**GIY-YIG domain-containing protein: VH/VL design notes**

The target is a GIY-YIG domain-containing protein, shown here as the sequence that was modelled.

Target sequence: MEEFVVYILYSEKFNKNYTGFTSNLIERFKSHNRLEAKGYTLKFRPWKVIHLEFFNSKSEAMKREKYLKTGIGREFIKDLIQKL

Starting design, VH then VL, each numbered sequentially along its own chain: VH: EVQLVESGPALVKPTQTLTLTCSFSGFSLSTPSYFISWIRQPPGKALEWLALIGNLVGRKYITYSSSLKTRLTISKDTSKSQVVLTMTNMDPVDTATYYCARVELYFGDDFFTIDLWGRGTLVTVSS VL: QPVLTQPPSASGTPGQRVTISCSGSSSNIGRNGVSWYQQVPGTAPKLLIYGNSNRPSGVPDRFSGSKSATSASLAISGLQSEDEADYYCAAWDNSLSPSWVFGGGTKLTVL

The predicted pose of the binder on its target:
Amino acid sequence: MEEFVVYILYSEKFNKNYTGFTSNLIERFKSHNRLEAKGYTLKFRPWKVIHLEFFNSKSEAMKREKYLKTGIGREFIKDLIQKL
Amino acid sequence: EVQLVESGPALVKPTQTLTLTCSFSGFSLSTPSYFISWIRQPPGKALEWLALIGNLVGRKYITYSSSLKTRLTISKDTSKSQVVLTMTNMDPVDTATYYCARVELYFGDDFFTIDLWGRGTLVTVSS
Amino acid sequence: QPVLTQPPSASGTPGQRVTISCSGSSSNIGRNGVSWYQQVPGTAPKLLIYGNSNRPSGVPDRFSGSKSATSASLAISGLQSEDEADYYCAAWDNSLSPSWVFGGGTKLTVL
Repeated sequence: MEEFVVYILYSEKFNKNYTGFTSNLIERFKSHNRLEAKGYTLKFRPWKVIHLEFFNSKSEAMKREKYLKTGIGREFIKDLIQKL
Repeated sequence: EVQLVESGPALVKPTQTLTLTCSFSGFSLSTPSYFISWIRQPPGKALEWLALIGNLVGRKYITYSSSLKTRLTISKDTSKSQVVLTMTNMDPVDTATYYCARVELYFGDDFFTIDLWGRGTLVTVSS
Repeated sequence: QPVLTQPPSASGTPGQRVTISCSGSSSNIGRNGVSWYQQVPGTAPKLLIYGNSNRPSGVPDRFSGSKSATSASLAISGLQSEDEADYYCAAWDNSLSPSWVFGGGTKLTVL
């Protein structure tokens, strides 16, 4: 059974955030494998993980990721960062 | 303000079990990037890592120094903001200052950083 | 035996630049970010550098870090008397059970 994880990253150094999803986050963290970083995520390193949500289906994870990239979703993320 | 405070006995006899408590405030282990580690330093000697506990991808994650693994147990109580380390069969060579520390996990390069140290507590093992 | 190798001592005069080396292997420094800690005698360590070269807030920019292959270096420019301390490098090591490894420490003397 595959697990899908929606994650939110925060770069304290640059005050940037990023939302993504993966089916491989657990394996990468447990084995210390790097998650692939390209463009935006490479530019604003380092990143810390501030939020995780788990899904049993890819479509549900993608729907949640899309929501988090909306205006309402951005307010949710802003609230998470303020609590740091 | 973010703080970590170590508590436990200052003196332990050989063969006894040491129990140390880290009480922390100003952050929570429910934040996915934060972990707690124990590190010790024998008088006049280098730092030695003991154990790490936190939540990796929503699941409890624990790892121990391989040389001390059979003697160590680490546990957490997130609601009380406490982490407990036990170390069995203490010996005079285990005399050290024991530090509790906050660790951040950074994404992309898979690296842990100890970003905040407690003041430490000296534990002397003597008959 | 510490897994990471540092010179046991280093020295310099005020205003000079001093570097402290840290040698490791492909399973630690070669794969993972390096952090550096300053420990003034009688106190707890303090983070100076993380992720090879990043300074946390409050650390002066005269402290800098770098990494090449399996070695790392801490540089202190404009050396000051308060820089007299022990310095430790650290990194994760993937060769055994995941573990944190430290250098043996370098005692820096300001002459």

Every structure and every effect on binding described here was computed by a structure prediction model and judged from its own confidence in the interface; nothing was measured in a laboratory.

Step 1 made two substitutions in VH, V57F in CDR-H2 and E104T in CDR-H3. Together they were predicted to improve binding, and the pair became the current lead. The starting complex had not been placed reliably, so the old contacts of V57 and E104 cannot be read. In the new model, VH F57 lay against target L25, I26 and F29, while VH T104 rested on target K48. A plausible reason is that phenylalanine offers this greasy patch more surface than valine.

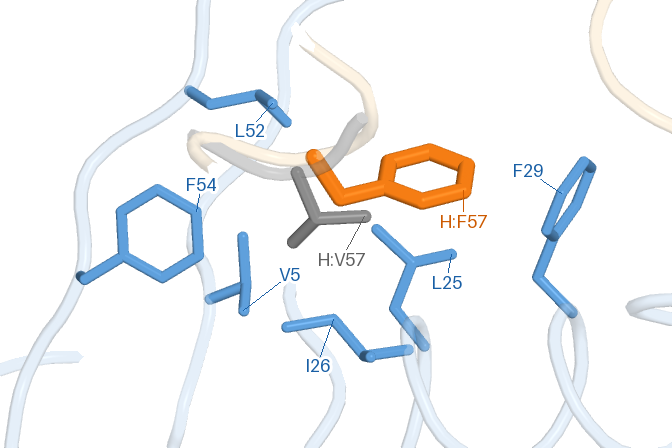
Close-up of VH V57F near target L25, I26 and F29, with the old side chain in gray, the new one in orange and the target's residues in blue. Here and below, any dashes link polar atoms that lie close in one sampled model; the text counts only contacts that most of the models share.

Step 2 combined S33W and Y34W in CDR-H1 of VH with N32D in CDR-L1 of VL. The prediction was a severe loss of binding, and the current lead stayed. In the lead, VH S33 touched target K48 and V49 and hydrogen-bonded to the V49 backbone through both its own backbone and its side chain. VH Y34 touched K48 and hydrogen-bonded to it, whereas VL N32 had no steady contact. The variant's pose was too uncertain to read. Tryptophan's bulk probably did not suit the space filled by the small serine, but the step cannot separate the three changes.

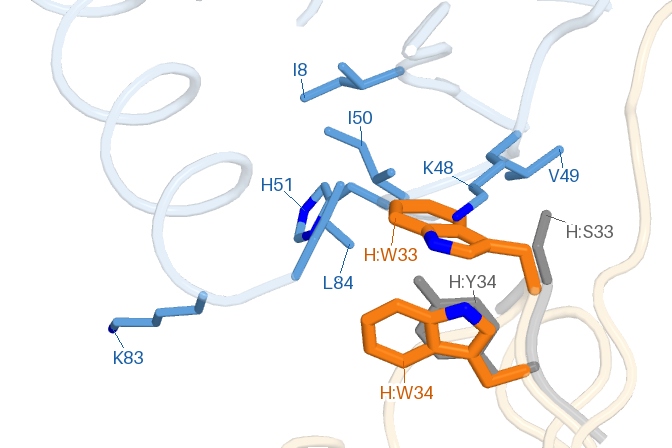
Close-up of VH S33W and Y34W, laid onto the earlier design's pose, near target K48, V49 and L84.

Step 3 changed VH at L56I in CDR-H2 and at D109K and D110L in CDR-H3. Binding was predicted to be badly impaired, so none of these was kept. VH L56 had sat on target F29. VH D109 had formed a salt bridge with target R45, and its backbone had hydrogen-bonded to target R34; D110 had no steady contact. No dependable pose replaced these. Lysine at 109 would set a positive charge near two arginines, a likely contributor to the loss.

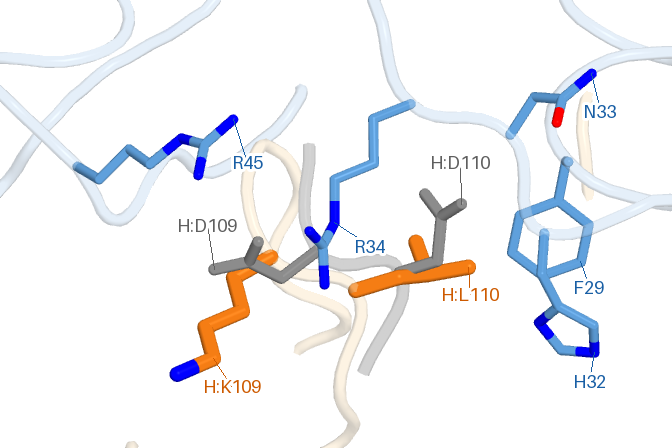
Close-up of VH D109K and D110L near target F29, R34 and R45.

Step 4 brought three VH substitutions: T31I in CDR-H1, and F107Y and G108P in CDR-H3. This set was predicted to improve binding and was carried forward. VH I31 now rested on target L84, where T31 had made only glancing contact with V49, I50 and L84. Y107 kept the backbone hydrogen bond to target W47 and the contact with L35, exchanging L25 and V49 for L9 and W47. P108 settled on target A37 and R45, which G108 had hardly reached, along with R34 and L35. The salt bridge from VH D109 to R45 disappeared, while VH R59 gained contact with I26. Added nonpolar surface at 31 and 108 may have outweighed the lost salt bridge.

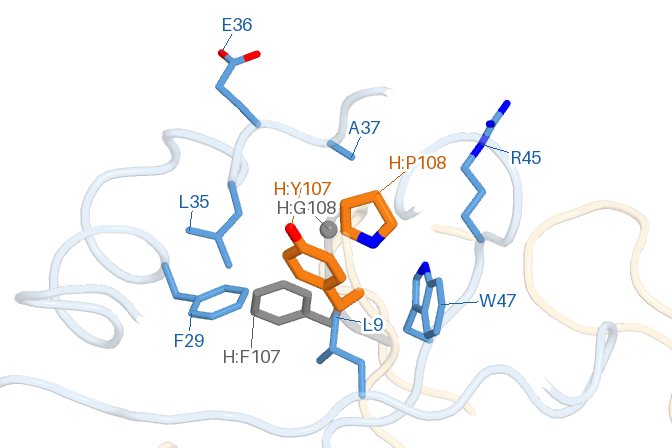
Close-up of VH F107Y and G108P near target L35, A37, R45 and W47.

Step 5 tested VH F57L in CDR-H2 with P108L and D110L in CDR-H3. The three were predicted to impair binding, and the current lead held. VH L57 touched target L25 and I26 but lost F29 and L52. L108 left A37 and R45 for L9, L35 and W47, while L110 kept F29 and added H32 and R34. VH Y106 also reached W47, and the D109 salt bridge to R45 returned. With so much contact gained, the contacts do not explain the decline.

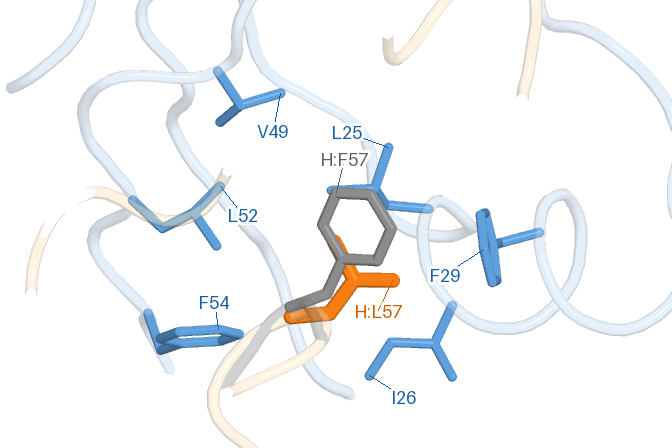
Close-up of VH F57L near target L25, I26, F29 and L52.

Step 6 paired the same VH F57L with D110T. This time the prediction was improved binding, and both substitutions joined the current lead. L57 kept target L25 and F29 and gave up only L52. T110 stayed against F29, as D110 had, and the backbone of VH P108 gained a hydrogen bond to the backbone of target L35. Leucine at 57 was therefore not harmful in every setting, which leaves P108L, D110L or their combination as the likelier source of the previous decline.

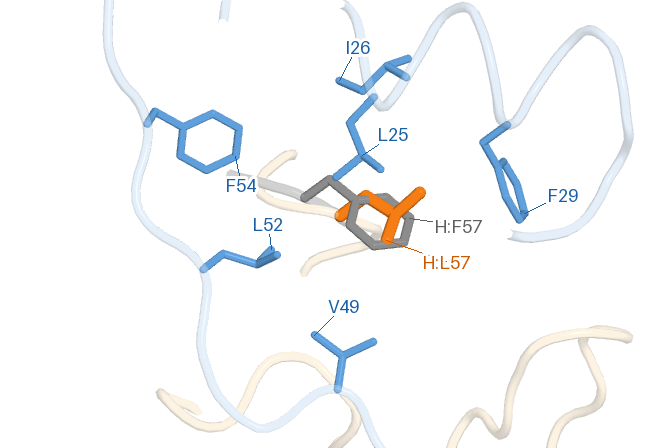
Close-up of VH F57L near target L25, F29 and L52.

Step 7 substituted VH at I31S in CDR-H1, R59S in CDR-H2 and Y107L in CDR-H3. Binding was predicted to collapse, and the current lead was unchanged. I31 had covered target I50 and L84; S31 held nothing steadily. R59 had paired with target E3 and lain on I26, but S59 only grazed I26. L107 kept L35, V49 and the backbone bond to W47, yet lost F29. Serine's lack of charge explains the missing salt bridge to E3. New contacts from VH F111 and VL R31 did not compensate, and VH P32 and S33 lost contacts as well.

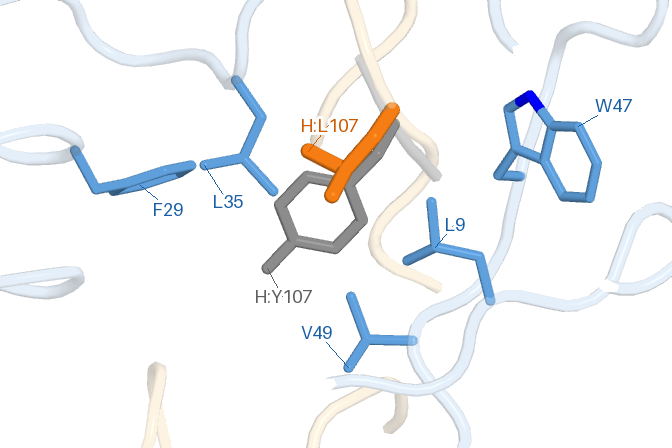
Close-up of VH Y107L near target F29, L35, W47 and V49.

Step 8 joined VH L105V in CDR-H3 to VL W100Y in CDR-L3. The pair was predicted to improve binding and became part of the current lead. Neither position offers a clear reason: VH 105 only skimmed target W47 and K48 before and after, and VL 100 had no steady target contact with either residue. Elsewhere, VH Y106 gained contact with target E12, while VH S33 lost its contact with V49. The gain remains unexplained.

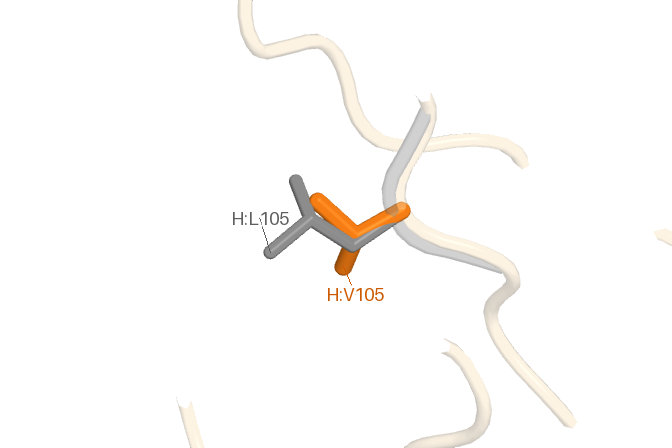
Close-up of VH L105V, with no target residue close enough to be drawn.

Step 9 changed two CDR-H3 residues of VH, Y107F and T110D. A severe loss of binding was predicted, and both were dropped. F107 kept V49 and the backbone bond to W47 but lost target F29 and L35. T110 had touched F29 while its side chain hydrogen-bonded to the N33 backbone; D110 merely brushed R34. VH R59 also lost E3 and I26. Asparate's charge probably suited the space beside F29 poorly, though the effects of the two substitutions cannot be divided.

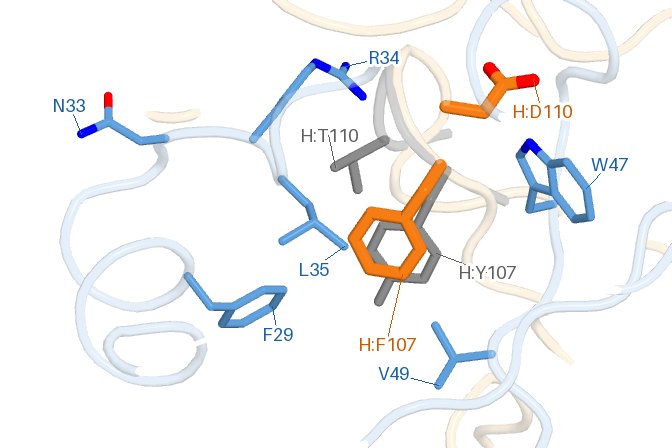
Close-up of VH Y107F and T110D near target F29, N33, L35 and V49.

Step 10 placed Y34I in CDR-H1 of VH alongside T110S in CDR-H3. The model again predicted a severe loss, leaving the current lead in place. Y34 had hydrogen-bonded to target K48 and covered K48 and L84, but I34 made no steady contact. S110 kept F29 without the bond to N33. VH S33 also lost its contacts with K48 and V49. Isoleucine cannot replace tyrosine's hydroxyl, a likely part of the problem.

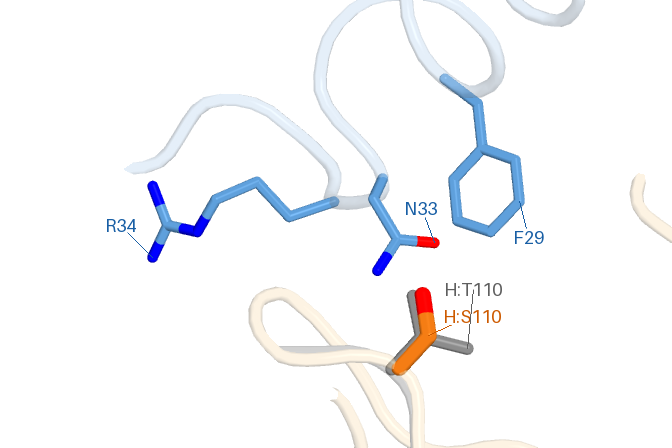
Close-up of VH T110S near target F29, N33 and R34.

Step 11 made VH Y34D and T110N. Binding was predicted to be severely impaired, and neither was retained. N110 preserved both the F29 contact and the hydrogen bond to the N33 backbone, so the contacts at 110 give no reason for the loss. D34 formed a salt bridge with target K48 but no longer covered K48 or L84. Charge alone was probably a poor substitute for tyrosine's broad ring. VH S33 and P108 also lost backbone bonds, to V49 and L35.

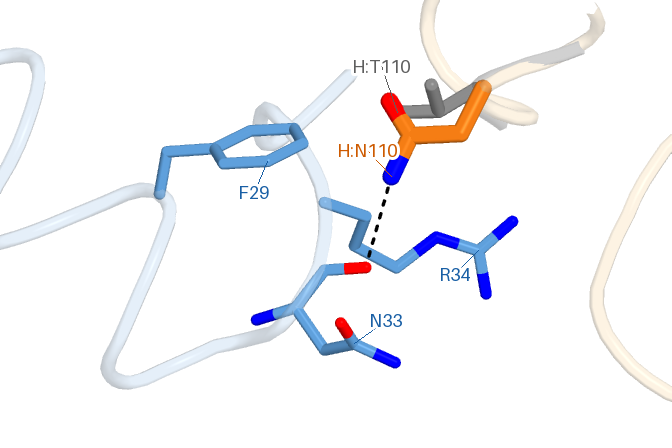
Close-up of VH T110N near target F29, N33 and R34.

Step 12 altered VH at L56S and G58N in CDR-H2 and F111L in CDR-H3. The outcome was a large predicted loss, and the current lead stood. S56 lost target F29 and L111 lost P46, while N58 gained F54, which G58 had only grazed. VH L57 and R59 also lost F29 and I26, respectively. Small, polar serine likely left F29 poorly covered.

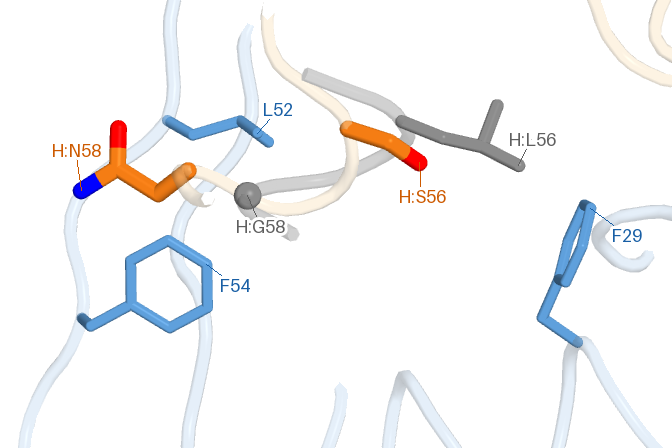
Close-up of VH L56S and G58N near target F29, L52 and F54.

Step 13 introduced I31G and S33F in CDR-H1 of VH and L56P in CDR-H2. Predicted binding fell sharply, and the lead was kept. The substitutions replaced residues that had touched I50 and L84 (I31), K48 and V49 (S33), and F29 (L56), but the new pose was too uncertain to show what followed. Glycine's missing side chain and phenylalanine's bulk are both plausible causes.

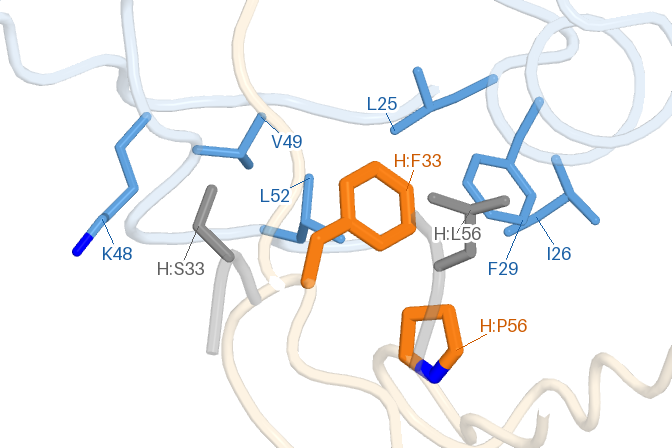
Close-up of VH S33F and L56P near target F29, K48 and V49.

Step 14 combined VH L56Y with R102M in CDR-H3. This too was predicted to impair binding severely, so the lead did not change. Y56 only grazed F29, which L56 had covered, and M102 lost R102's slight contact with L84. VH Y106, Y107 and P108 lost contacts with E12 and L35. The larger, more polar tyrosine apparently fitted less well beside F29.

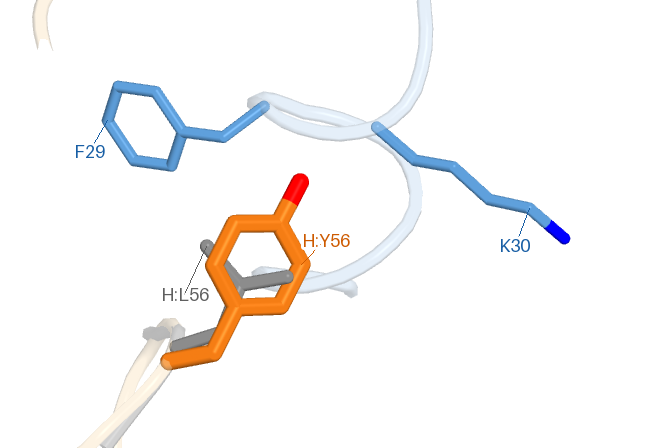
Close-up of VH L56Y near target F29 and K30.

Step 15 tried VH Y34F and Y106M together. Binding was predicted to suffer a large loss, and both tyrosines remained. Y34 had bonded to K48; Y106 had hydrogen-bonded to target E12 and covered E12, P46 and K48. No reliable pose showed what replaced these contacts. Both substitutions remove a hydroxyl, which may account for part of the loss.

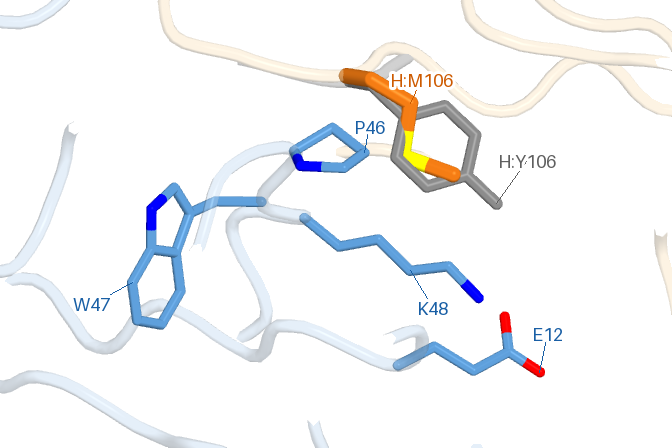
Close-up of VH Y106M near target E12, P46 and K48.

Step 16 made VH S33G and L56I. The prediction was another severe loss, and the lead was retained. I56 still touched F29, whereas G33 lost every steady contact, including both hydrogen bonds to V49. The missing serine side chain is the more visible cause, though L56I was never tested alone.

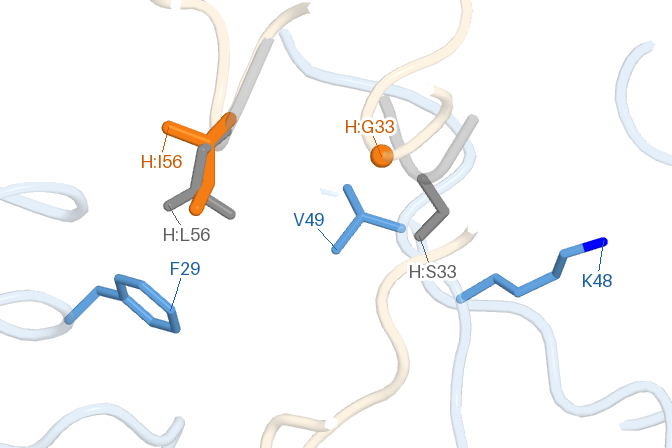
Close-up of VH S33G and L56I near target F29, K48 and V49.

The best design overall was therefore the lead established at step 8, predicted to bind far better than the starting design.

Final design, VH then VL: VH: EVQLVESGPALVKPTQTLTLTCSFSGFSLSIPSYFISWIRQPPGKALEWLALIGNLLGRKYITYSSSLKTRLTISKDTSKSQVVLTMTNMDPVDTATYYCARVTVYYPDTFFTIDLWGRGTLVTVSS VL: QPVLTQPPSASGTPGQRVTISCSGSSSNIGRNGVSWYQQVPGTAPKLLIYGNSNRPSGVPDRFSGSKSATSASLAISGLQSEDEADYYCAAWDNSLSPSYVFGGGTKLTVL

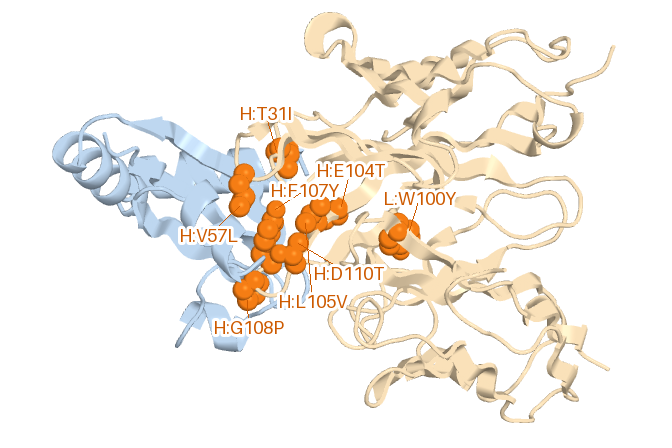
The whole final complex, with the target in pale blue, the binder in pale orange and the side chains that differ from the start as orange spheres.

For this target, the predictions favor a binder led by VH. In CDR-H1, they favor a nonpolar I31 against I50 and L84, a small S33 that can hydrogen-bond to V49, and Y34, which joins an aromatic ring to a hydroxyl beside K48. Tryptophan, phenylalanine, isoleucine and aspartate at 34 all appeared in steps with severe predicted losses, always with other substitutions.

In CDR-H2, they favor leucine at 56 against F29, a large nonpolar residue at 57 over L25, I26 and F29, and positive R59 near E3. Serine, proline, tyrosine and isoleucine at 56 all came with losses, although isoleucine kept the F29 contact.

In CDR-H3, they favor Y106 near E12 and K48, Y107 among F29, L35 and V49, P108 by L35, A37 and R45, negative D109 near R34 and R45, and T110 beside F29 and N33. It seems wise to avoid bulk at 33, lost nonpolar surface at 31 and positive charge at 109. These cautions remain tentative, because every step combined substitutions. VL contributed little direct contact, mainly N54 with target K13.